# Mutational analysis of a minibinder designed against MraZ

MraZ is a bacterial transcriptional regulator, and the sequence studied here, possibly a single domain, came from Lentisphaerota. The binding site was largely helical. One stretch presented a charged and polar face from E132 to R146, other helices contributed the hydrophobic F52, M56, L72 and F80, and a loop supplied P41 and E42. A 90-residue minibinder engaged this surface through its second, third and fourth helices.

Target sequence: MLAFCGIDRCLLDANGRLKFSPRVLEDFARCGSEVVLHCLPEGAIAVYPEEFYRQMRSAEPNPAEKVSQSMLYRSSLRRFGAWSRSEKISAQGRITIPQEYREQAGLKNGAVVVVGVEVGVEIWDRERWMEEQRTGMEHAREKGEREMASDLMVQEQKN

Starting binder sequence: MTPEEKMVELIETYGGKAKTSKDARKFMFEFNDILKDAIKKLSPEKPKDIIFNWRLKQLGDDVYALFANNKVSKSTIKELAKELKDIIKS

This is the structural model for those sequences.
Amino acid sequence: MLAFCGIDRCLLDANGRLKFSPRVLEDFARCGSEVVLHCLPEGAIAVYPEEFYRQMRSAEPNPAEKVSQSMLYRSSLRRFGAWSRSEKISAQGRITIPQEYREQAGLKNGAVVVVGVEVGVEIWDRERWMEEQRTGMEHAREKGEREMASDLMVQEQKN
Amino acid sequence: MTPEEKMVELIETYGGKAKTSKDARKFMFEFNDILKDAIKKLSPEKPKDIIFNWRLKQLGDDVYALFANNKVSKSTIKELAKELKDIIKS
């Protein structure tokens, strides 16, 4: 049974507070109520259980070597270092998203969606979430058309 | 084509950097397809647990962040291919 799945429509208040649904709160209670907020580069806030996040961030076997030799790894370290913050889900089931995080992720007070992504949730501005879904559906349709055309060309060549 | 060759071709189609936010989003959907196909080909029987999926997501995010803001080089693609192989073998 996968944790953190489904989508909730929620409200982000003017002070950056958001109340999670009971189902999401239950998932966090099983995984831990201390969390890390991370600004995703596509423009959303990821909320990961802190224990999971620390395990994943500390799993690199040779961090000193990779820091010196990998530009990709250094870029990743800077991205996480700049845009990750420990937070706590309150007893009332609320989390506060700092203003600079809201600005970076494009979150305005009002309508947001909370999307389960197995390892935690992602908080998206509702309009931007709809745009993301539309772009993804457009891509899937275009890919299907290309694969169909390619299949026909391969079949014609065999004939 | 190898996954590395497909990644290079895709990046070159955009001139190494996204010109608009729509181009960045389209690039990432195409890039993620290349990753999925590579995983199917290289590790068809590997269980895809939460740790694997998280590491793969982070790899995609690193590519997106670089492509949206900076010109991505061929040496960066070689690093990506190596990291993908490490994730698959881990």
């Amino acid at each position: 049974m996968l944790a953190f799945c489904g989508i909730d429509r929620c409200l982000l208040d003017a002070n950056g507070r958001l109340k999670f649904s009971p189902r999401v709160l239950e998932d966090f209670a099983r995984c831990g109520s201390e969390v890390v907020l991370h600004c995703l580069p596509e423009g959303a806030i990821a909320v990961y259980p802190e224990e999971f996040y620390r395990q994943m961030r500390s799993a690199e076997p040779n961090p000193a070597e990779k820091v010196s030799q990998s530009m990709l790894y250094r870029s990743s370290l800077r991205r996480f270092g700049a845009w990750s913050r420990s937070e706590k889900i309150s007893a009332q089931g609320r989390i506060t998203i700092p203003q600079e995080y809201r600005e970076q992720a494009g979150l305005k007070n009002g309508a947001v969606v909370v999307v389960g992504v197995e390892v935690g949730v992602e908080i998206w501005d509702r309009e931007r979430w709809m745009e993301e879904q539309r772009t993804g559906m457009e891509h899937a349709r275009e890919k299907g058309e290309r694969e169909m055309a390619s299949d026909l060309m391969v079949q014609e060549q065999k004939n | 084509m190898t996954p590395e060759e497909k990644m290079v071709e895709l990046i070159e189609t955009y001139g190494g950097k996204a010109k608009t936010s729509k181009d960045a989003r389209k690039f990432m959907f195409e890039f993620n397809d290349i990753l999925k196909d590579a995983i199917k080909k290289l590790s068809p029987e590997k269980p895809k647990d939460i740790i694997f999926n998280w590491r793969l997501k982070q790899l995609g995010d690193d590519v997106y962040a670089l492509f949206a803001n900076n010109k991505v080089s061929k040496s960066t693609i070689k690093e990506l291919a190596k990291e993908l192989k490490d994730i698959i073998k881990s």

All structures and effects on binding were computed, not measured. Each step mutated the best binder so far, termed the parent, and was compared with it.

## Step 1: F29→S + W54→Q

F29→S + W54→Q was predicted to destabilize the complex severely, and no reliable binding mode emerged. In the parent, F29 lay against target T135, G136 and H139, and W54 against target F52, M56 and R57. Replacing both rings with smaller polar groups probably removed too much buried surface.

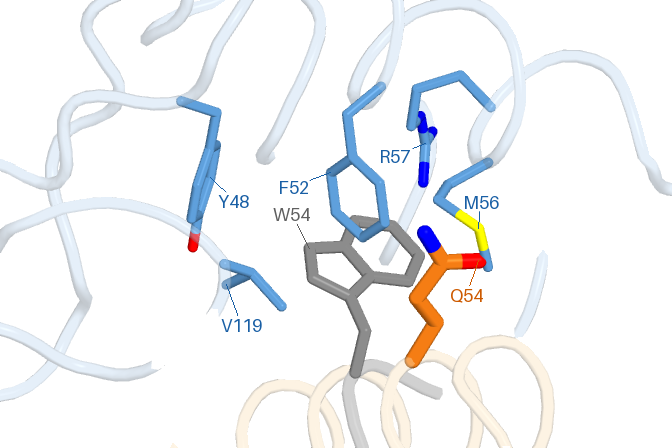
W54→Q overlaid on the parent's pose near target F52, M56 and R57, with the old side chain in gray, the new in orange and target residues in blue. These views use one predicted model apiece and draw its polar contacts as dashes; the discussion ignores those that don't recur across predictions.

## Step 2: R25→Y + K26→R + D61→E + D86→E

R25→Y + K26→R + D61→E + D86→E was predicted to bind better and became the parent. In helix 2, Y25 traded a salt bridge with target E132 for a hydrogen bond to the target's E42 backbone and packing against its W124, R128, E131, E132 and T135, while R26 met target T135. The glutamates, each a methylene longer than aspartate, formed new salt bridges: binder E61 with target R79, and binder E86 with target K66. Broader packing and longer reach may both have helped, but their contributions were not separated.

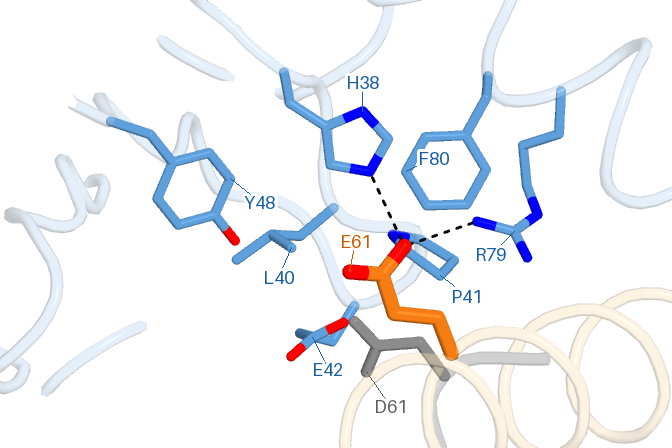
D61→E among target H38, L40, P41 and R79.

## Step 3: F29→K + D33→Q + I50→E + E61→T

F29→K + D33→Q + I50→E + E61→T was computed to be highly unfavorable, leaving the binder's placement uncertain. It put charges where F29 had contacted target H139 and I50 had contacted target F52. It also removed the carboxylates paired with target K143 and R79, so any of the four mutations could have been responsible.

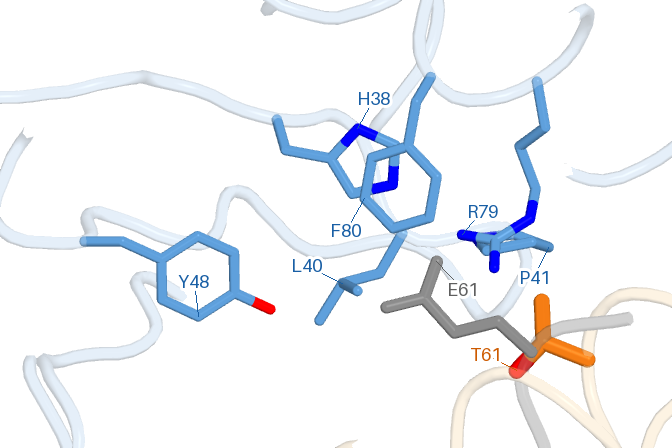
E61→T near target L40, P41 and R79.

## Step 4: Q58→F + K71→R

The Q58→F + K71→R variant was predicted to bind worse. In helix 3, F58 kept the contact with target F80 and added target Y53, M56 and R57, so more contact did not ensure a better outcome. Binder R71, in a loop previously clear of the target, approached target R78 and may have been repelled.

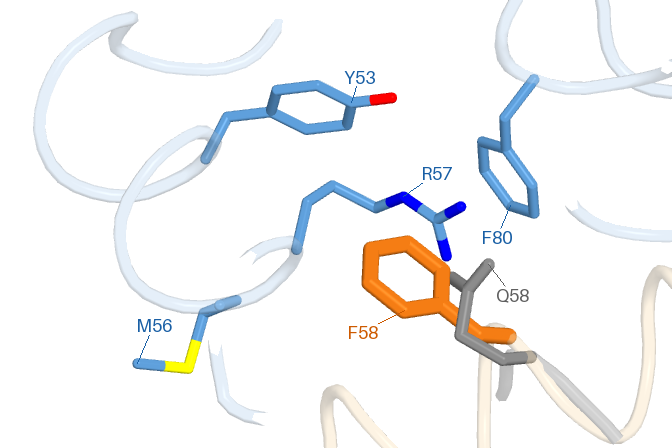
Q58→F beside target Y53, M56, R57 and F80.

## Step 5: W54→F + Y64→F

W54→F + Y64→F was predicted to destabilize the complex. Both phenylalanines kept their partners: target Y48, F52, Y53 and M56 for F54, and target P41 and E42 for F64. Although binder R55 and A65 lost contacts with target prolines, the smaller ring and missing hydroxyl left no clear explanation at the mutated sites.

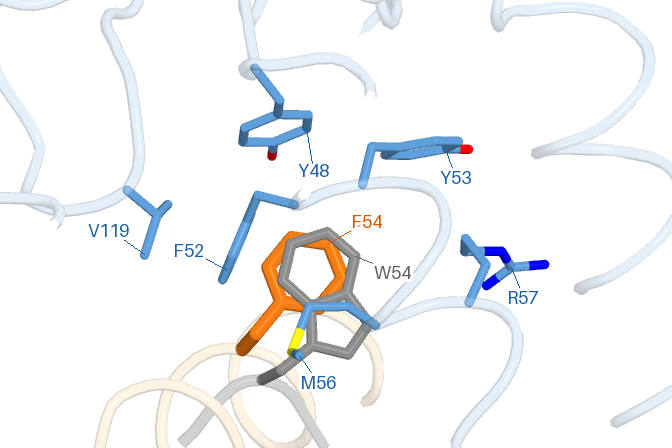
W54→F among target Y48, F52, Y53 and M56.

## Step 6: W54→F + K71→R

W54→F + K71→R was computed to be unfavorable. F54 retained target Y48, F52 and M56 but lost Y53, and binder R71 made no persistent contact. Together with step 5, this suggested that phenylalanine filled the hydrophobic patch less well than tryptophan.

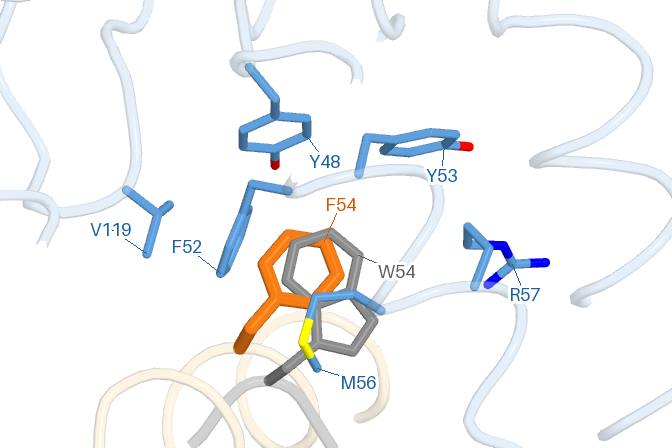
W54→F facing target Y48, F52, Y53 and M56.

## Step 7: F29→I + I50→L + R55→Y + A65→Y

Binding was predicted to be much worse with F29→I + I50→L + R55→Y + A65→Y. I29 kept only H139 from the target's E132–H139 stretch, L50 shifted from target F52 to E118, and Y55 lost target P61. Y65 added contact with target R79, which apparently could not offset the packing lost elsewhere.

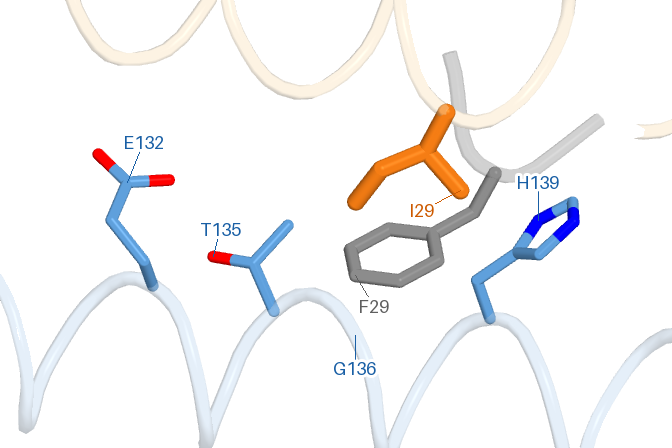
F29→I beside target E132, T135, G136 and H139.

## Step 8: F29→L + L80→A

F29→L + L80→A was predicted to stabilize the complex and was carried forward. Both side chains made less contact: L29 held target T135 and H139 but not E132 or G136, and A80, in helix 4, only grazed target L72. Meanwhile, binder M28 gained target E42 and binder W54 gained target F80. The binder may have settled differently, although the contacts did not clearly explain the improvement.

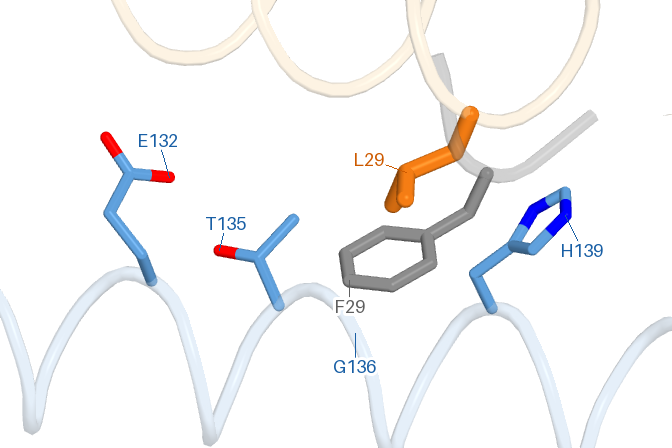
F29→L against target E132, T135, G136 and H139.

## Step 9: M28→T + Y64→F

M28→T + Y64→F was computed to be strongly unfavorable. The shorter T28 scarcely reached target E42, while F64 lost that residue and only brushed target P41. A weakened hold on this loop was a plausible cause.

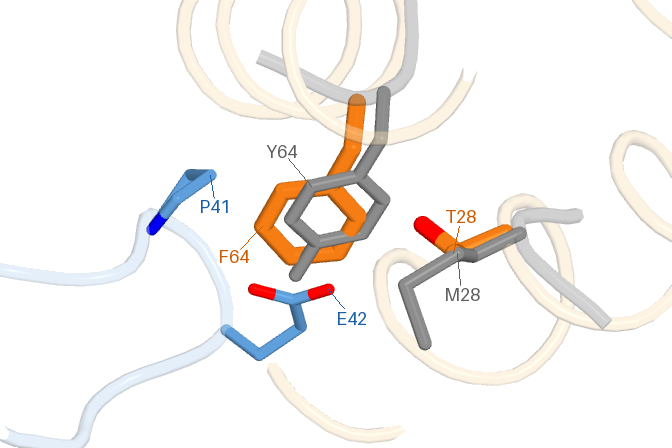
M28→T and Y64→F near target P41 and E42.

## Step 10: R55→S + A80→F

R55→S + A80→F was predicted to bind far worse. Serine removed a positive charge near target K66, and phenylalanine restored packing against target L72, both seemingly helpful changes. Binder E86 lost its salt bridge with target K66, but other bridges formed, leaving the size of the decline unexplained.

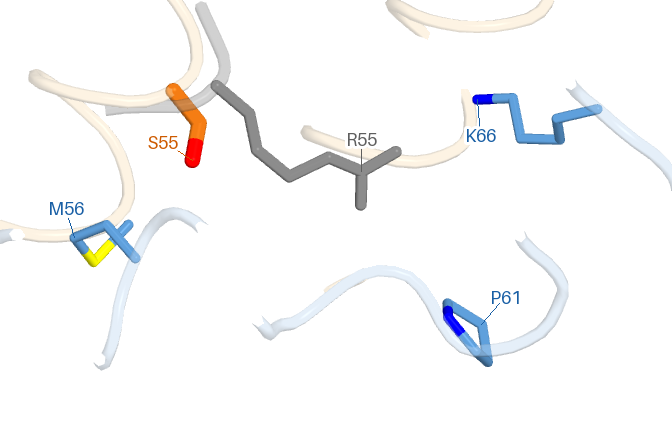
R55→S near target M56, P61 and K66.

## Step 11: I50→V + A65→P

A large destabilization was predicted for I50→V + A65→P. The smaller V50 kept target F52 but lost V119. P65 still touched target P41, but proline lacks a backbone hydrogen-bond donor and may have distorted helix 3.

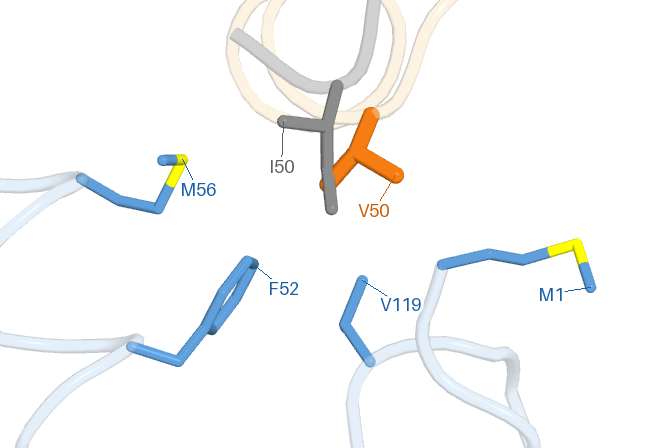
I50→V beside target F52 and V119.

## Step 12: I50→M + R55→W + K57→Y + L66→H

I50→M + R55→W + K57→Y + L66→H was computed to be very unfavorable and gave no dependable model of the complex. These helix 3 mutations replaced the isoleucine next to target F52 and V119, removed the lysine paired with target E122, and added three aromatic rings. Crowding was possible, but no single cause could be identified.

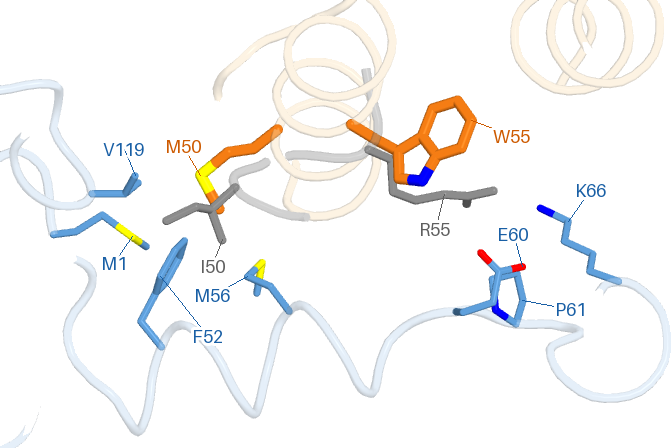
R55→W and I50→M overlaid on the parent's pose, near target F52, P61, K66 and V119.

## Step 13: D33→G + I51→V + Y64→Q + E79→K

D33→G + I51→V + Y64→Q + E79→K was predicted to destabilize the complex greatly, and the binder could not be placed reliably. In the parent, E79 hydrogen-bonded to target S70 and the backbone of M71 and L72, an acceptor role that lysine cannot fill. Glycine also removed the side chain bonded to target H139 and K143, while the other mutations altered residues facing target M56 and P41.

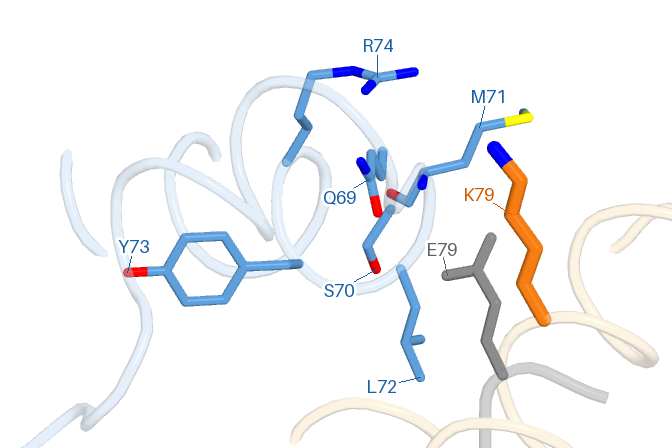
E79→K overlaid on the parent's pose at target S70, M71 and L72.

## Step 14: R26→E + D33→M + I50→L + L66→Y

The R26→E + D33→M + I50→L + L66→Y variant was predicted to bind much worse. E26 lost the salt bridge with target E138, and M33 touched target K143 without the former salt bridge or the hydrogen bond to target H139. L50 exchanged target V119 for L2, while Y66 gained packing against target L72 and S75. The lost polar interactions probably outweighed that gain.

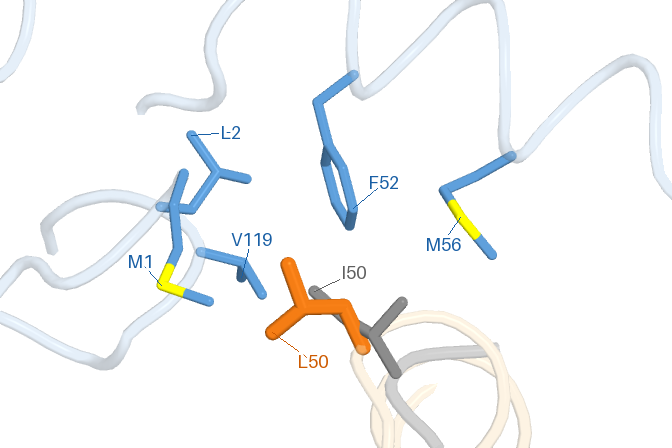
I50→L near target L2, F52 and V119.

## Step 15: D33→A + R55→Y

D33→A + R55→Y was computed to be severely unfavorable, with no well-defined bound arrangement. Alanine could not bond to target H139 or K143 as aspartate had, and tyrosine replaced the arginine near target K66. Both positions had been mutated in earlier unfavorable variants, so neither could be singled out.

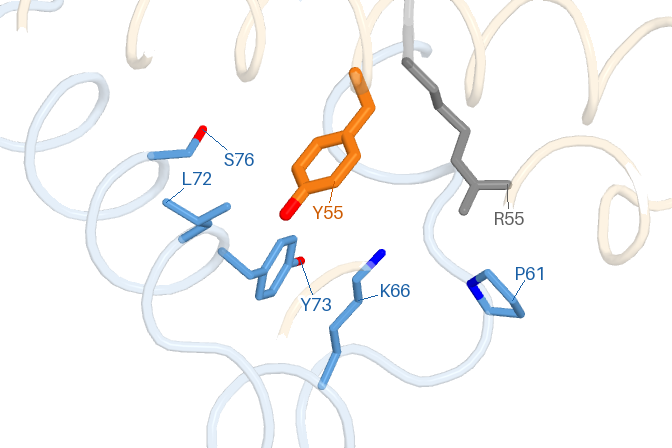
R55→Y near target P61, K66 and L72.

## Step 16: W54→V + A80→M

W54→V + A80→M was predicted to destabilize the complex markedly. Valine kept target M56 but lost Y48, F52 and F80, and M80 remained at the margin of target L72. The loss of aromatic packing was consistent with a need for a large ring at binder position 54.

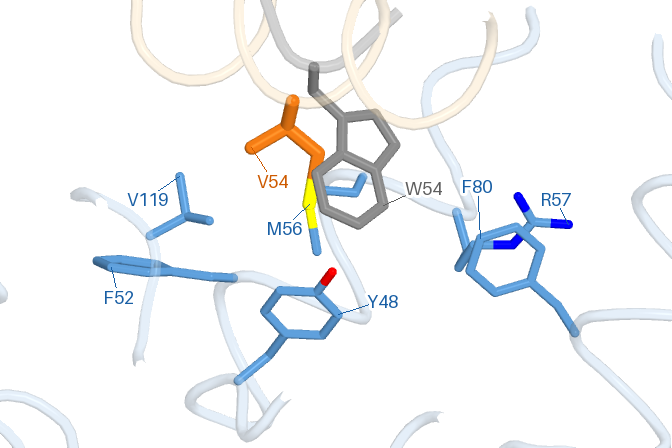
W54→V among target Y48, F52, M56 and F80.

## Step 17: Y64→F + L66→D

Worse binding was predicted for Y64→F + L66→D. F64 retained target P41 and E42, and D66, like leucine, only skimmed target L72 and S75. Binder W54 lost target F80, and aspartate may have suited the helix poorly, but the contacts offered no firm explanation.

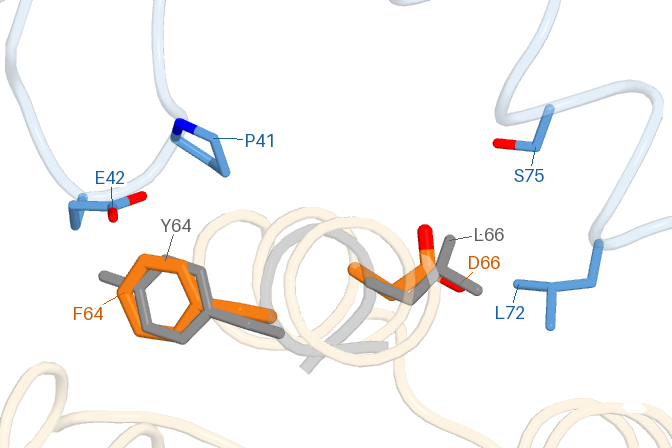
Y64→F and L66→D near target P41, E42, L72 and S75.

## Step 18: S21→R + L29→F

S21→R + L29→F was computed to be favorable and was retained. Whereas serine had made no lasting contact, R21 lay along target R128 and E131 and formed a salt bridge with the latter, despite the like charge of the former. F29 recovered target E132 and G136, and binder Y25 regained its hydrogen bond to the target's E42 backbone. Since phenylalanine returned alongside another mutation, its merit relative to leucine remained unresolved.

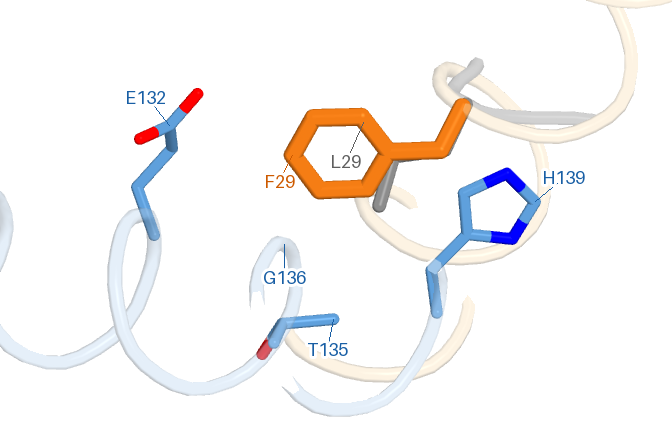
L29→F against target E132, T135, G136 and H139.

## The resulting binder

The step 18 variant was the best overall. It carried S21→R + R25→Y + K26→R + D61→E + L80→A + D86→E and was predicted to bind far better than the starting design, with a confidently modelled interface.

Final binder sequence: MTPEEKMVELIETYGGKAKTRKDAYRFMFEFNDILKDAIKKLSPEKPKDIIFNWRLKQLGEDVYALFANNKVSKSTIKEAAKELKEIIKS

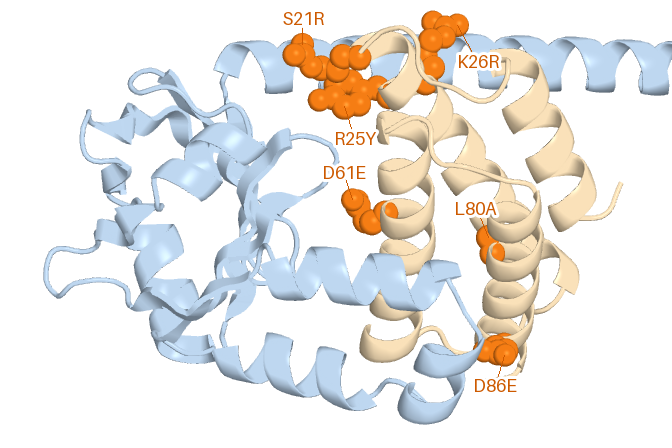
The final complex, with the target in pale blue, the binder in pale orange and side chains differing from the start as orange spheres.

## What the predictions favored at this site

Because mutations were always combined, preferences at individual positions remained inferences. On binder helix 2, the predictions favored tyrosine at 25 and phenylalanine or leucine at 29, lying along the target's E131–H139 stretch. Complementary charges surrounded them: binder R21, K22 and R26 paired with target E131, E138 and E142, and binder E30 and D33 with target R146 and K143.

On helix 3, they favored tryptophan at 54 against target Y48, F52, M56 and F80, supported by isoleucines at 50 and 51. Binder E61, Y64 and A65, with M28 from helix 2, covered the target's P41–E42 loop, and binder D62 bonded to target S76 and R79. On helix 4, the favored arrangement had E79 accepting hydrogen bonds from target S70–L72, glutamates at 83 and 86 paired with target K66, and a small residue at 80.

The predictions argued against polar residues at binder position 29, smaller side chains at 54 and proline at 65. Every variant replacing D33, I50, R55 or Y64 was also computed to be unfavorable. Added bulk at 58, 65, 66 or 80 created contacts in several models, but none of those variants was predicted to bind better.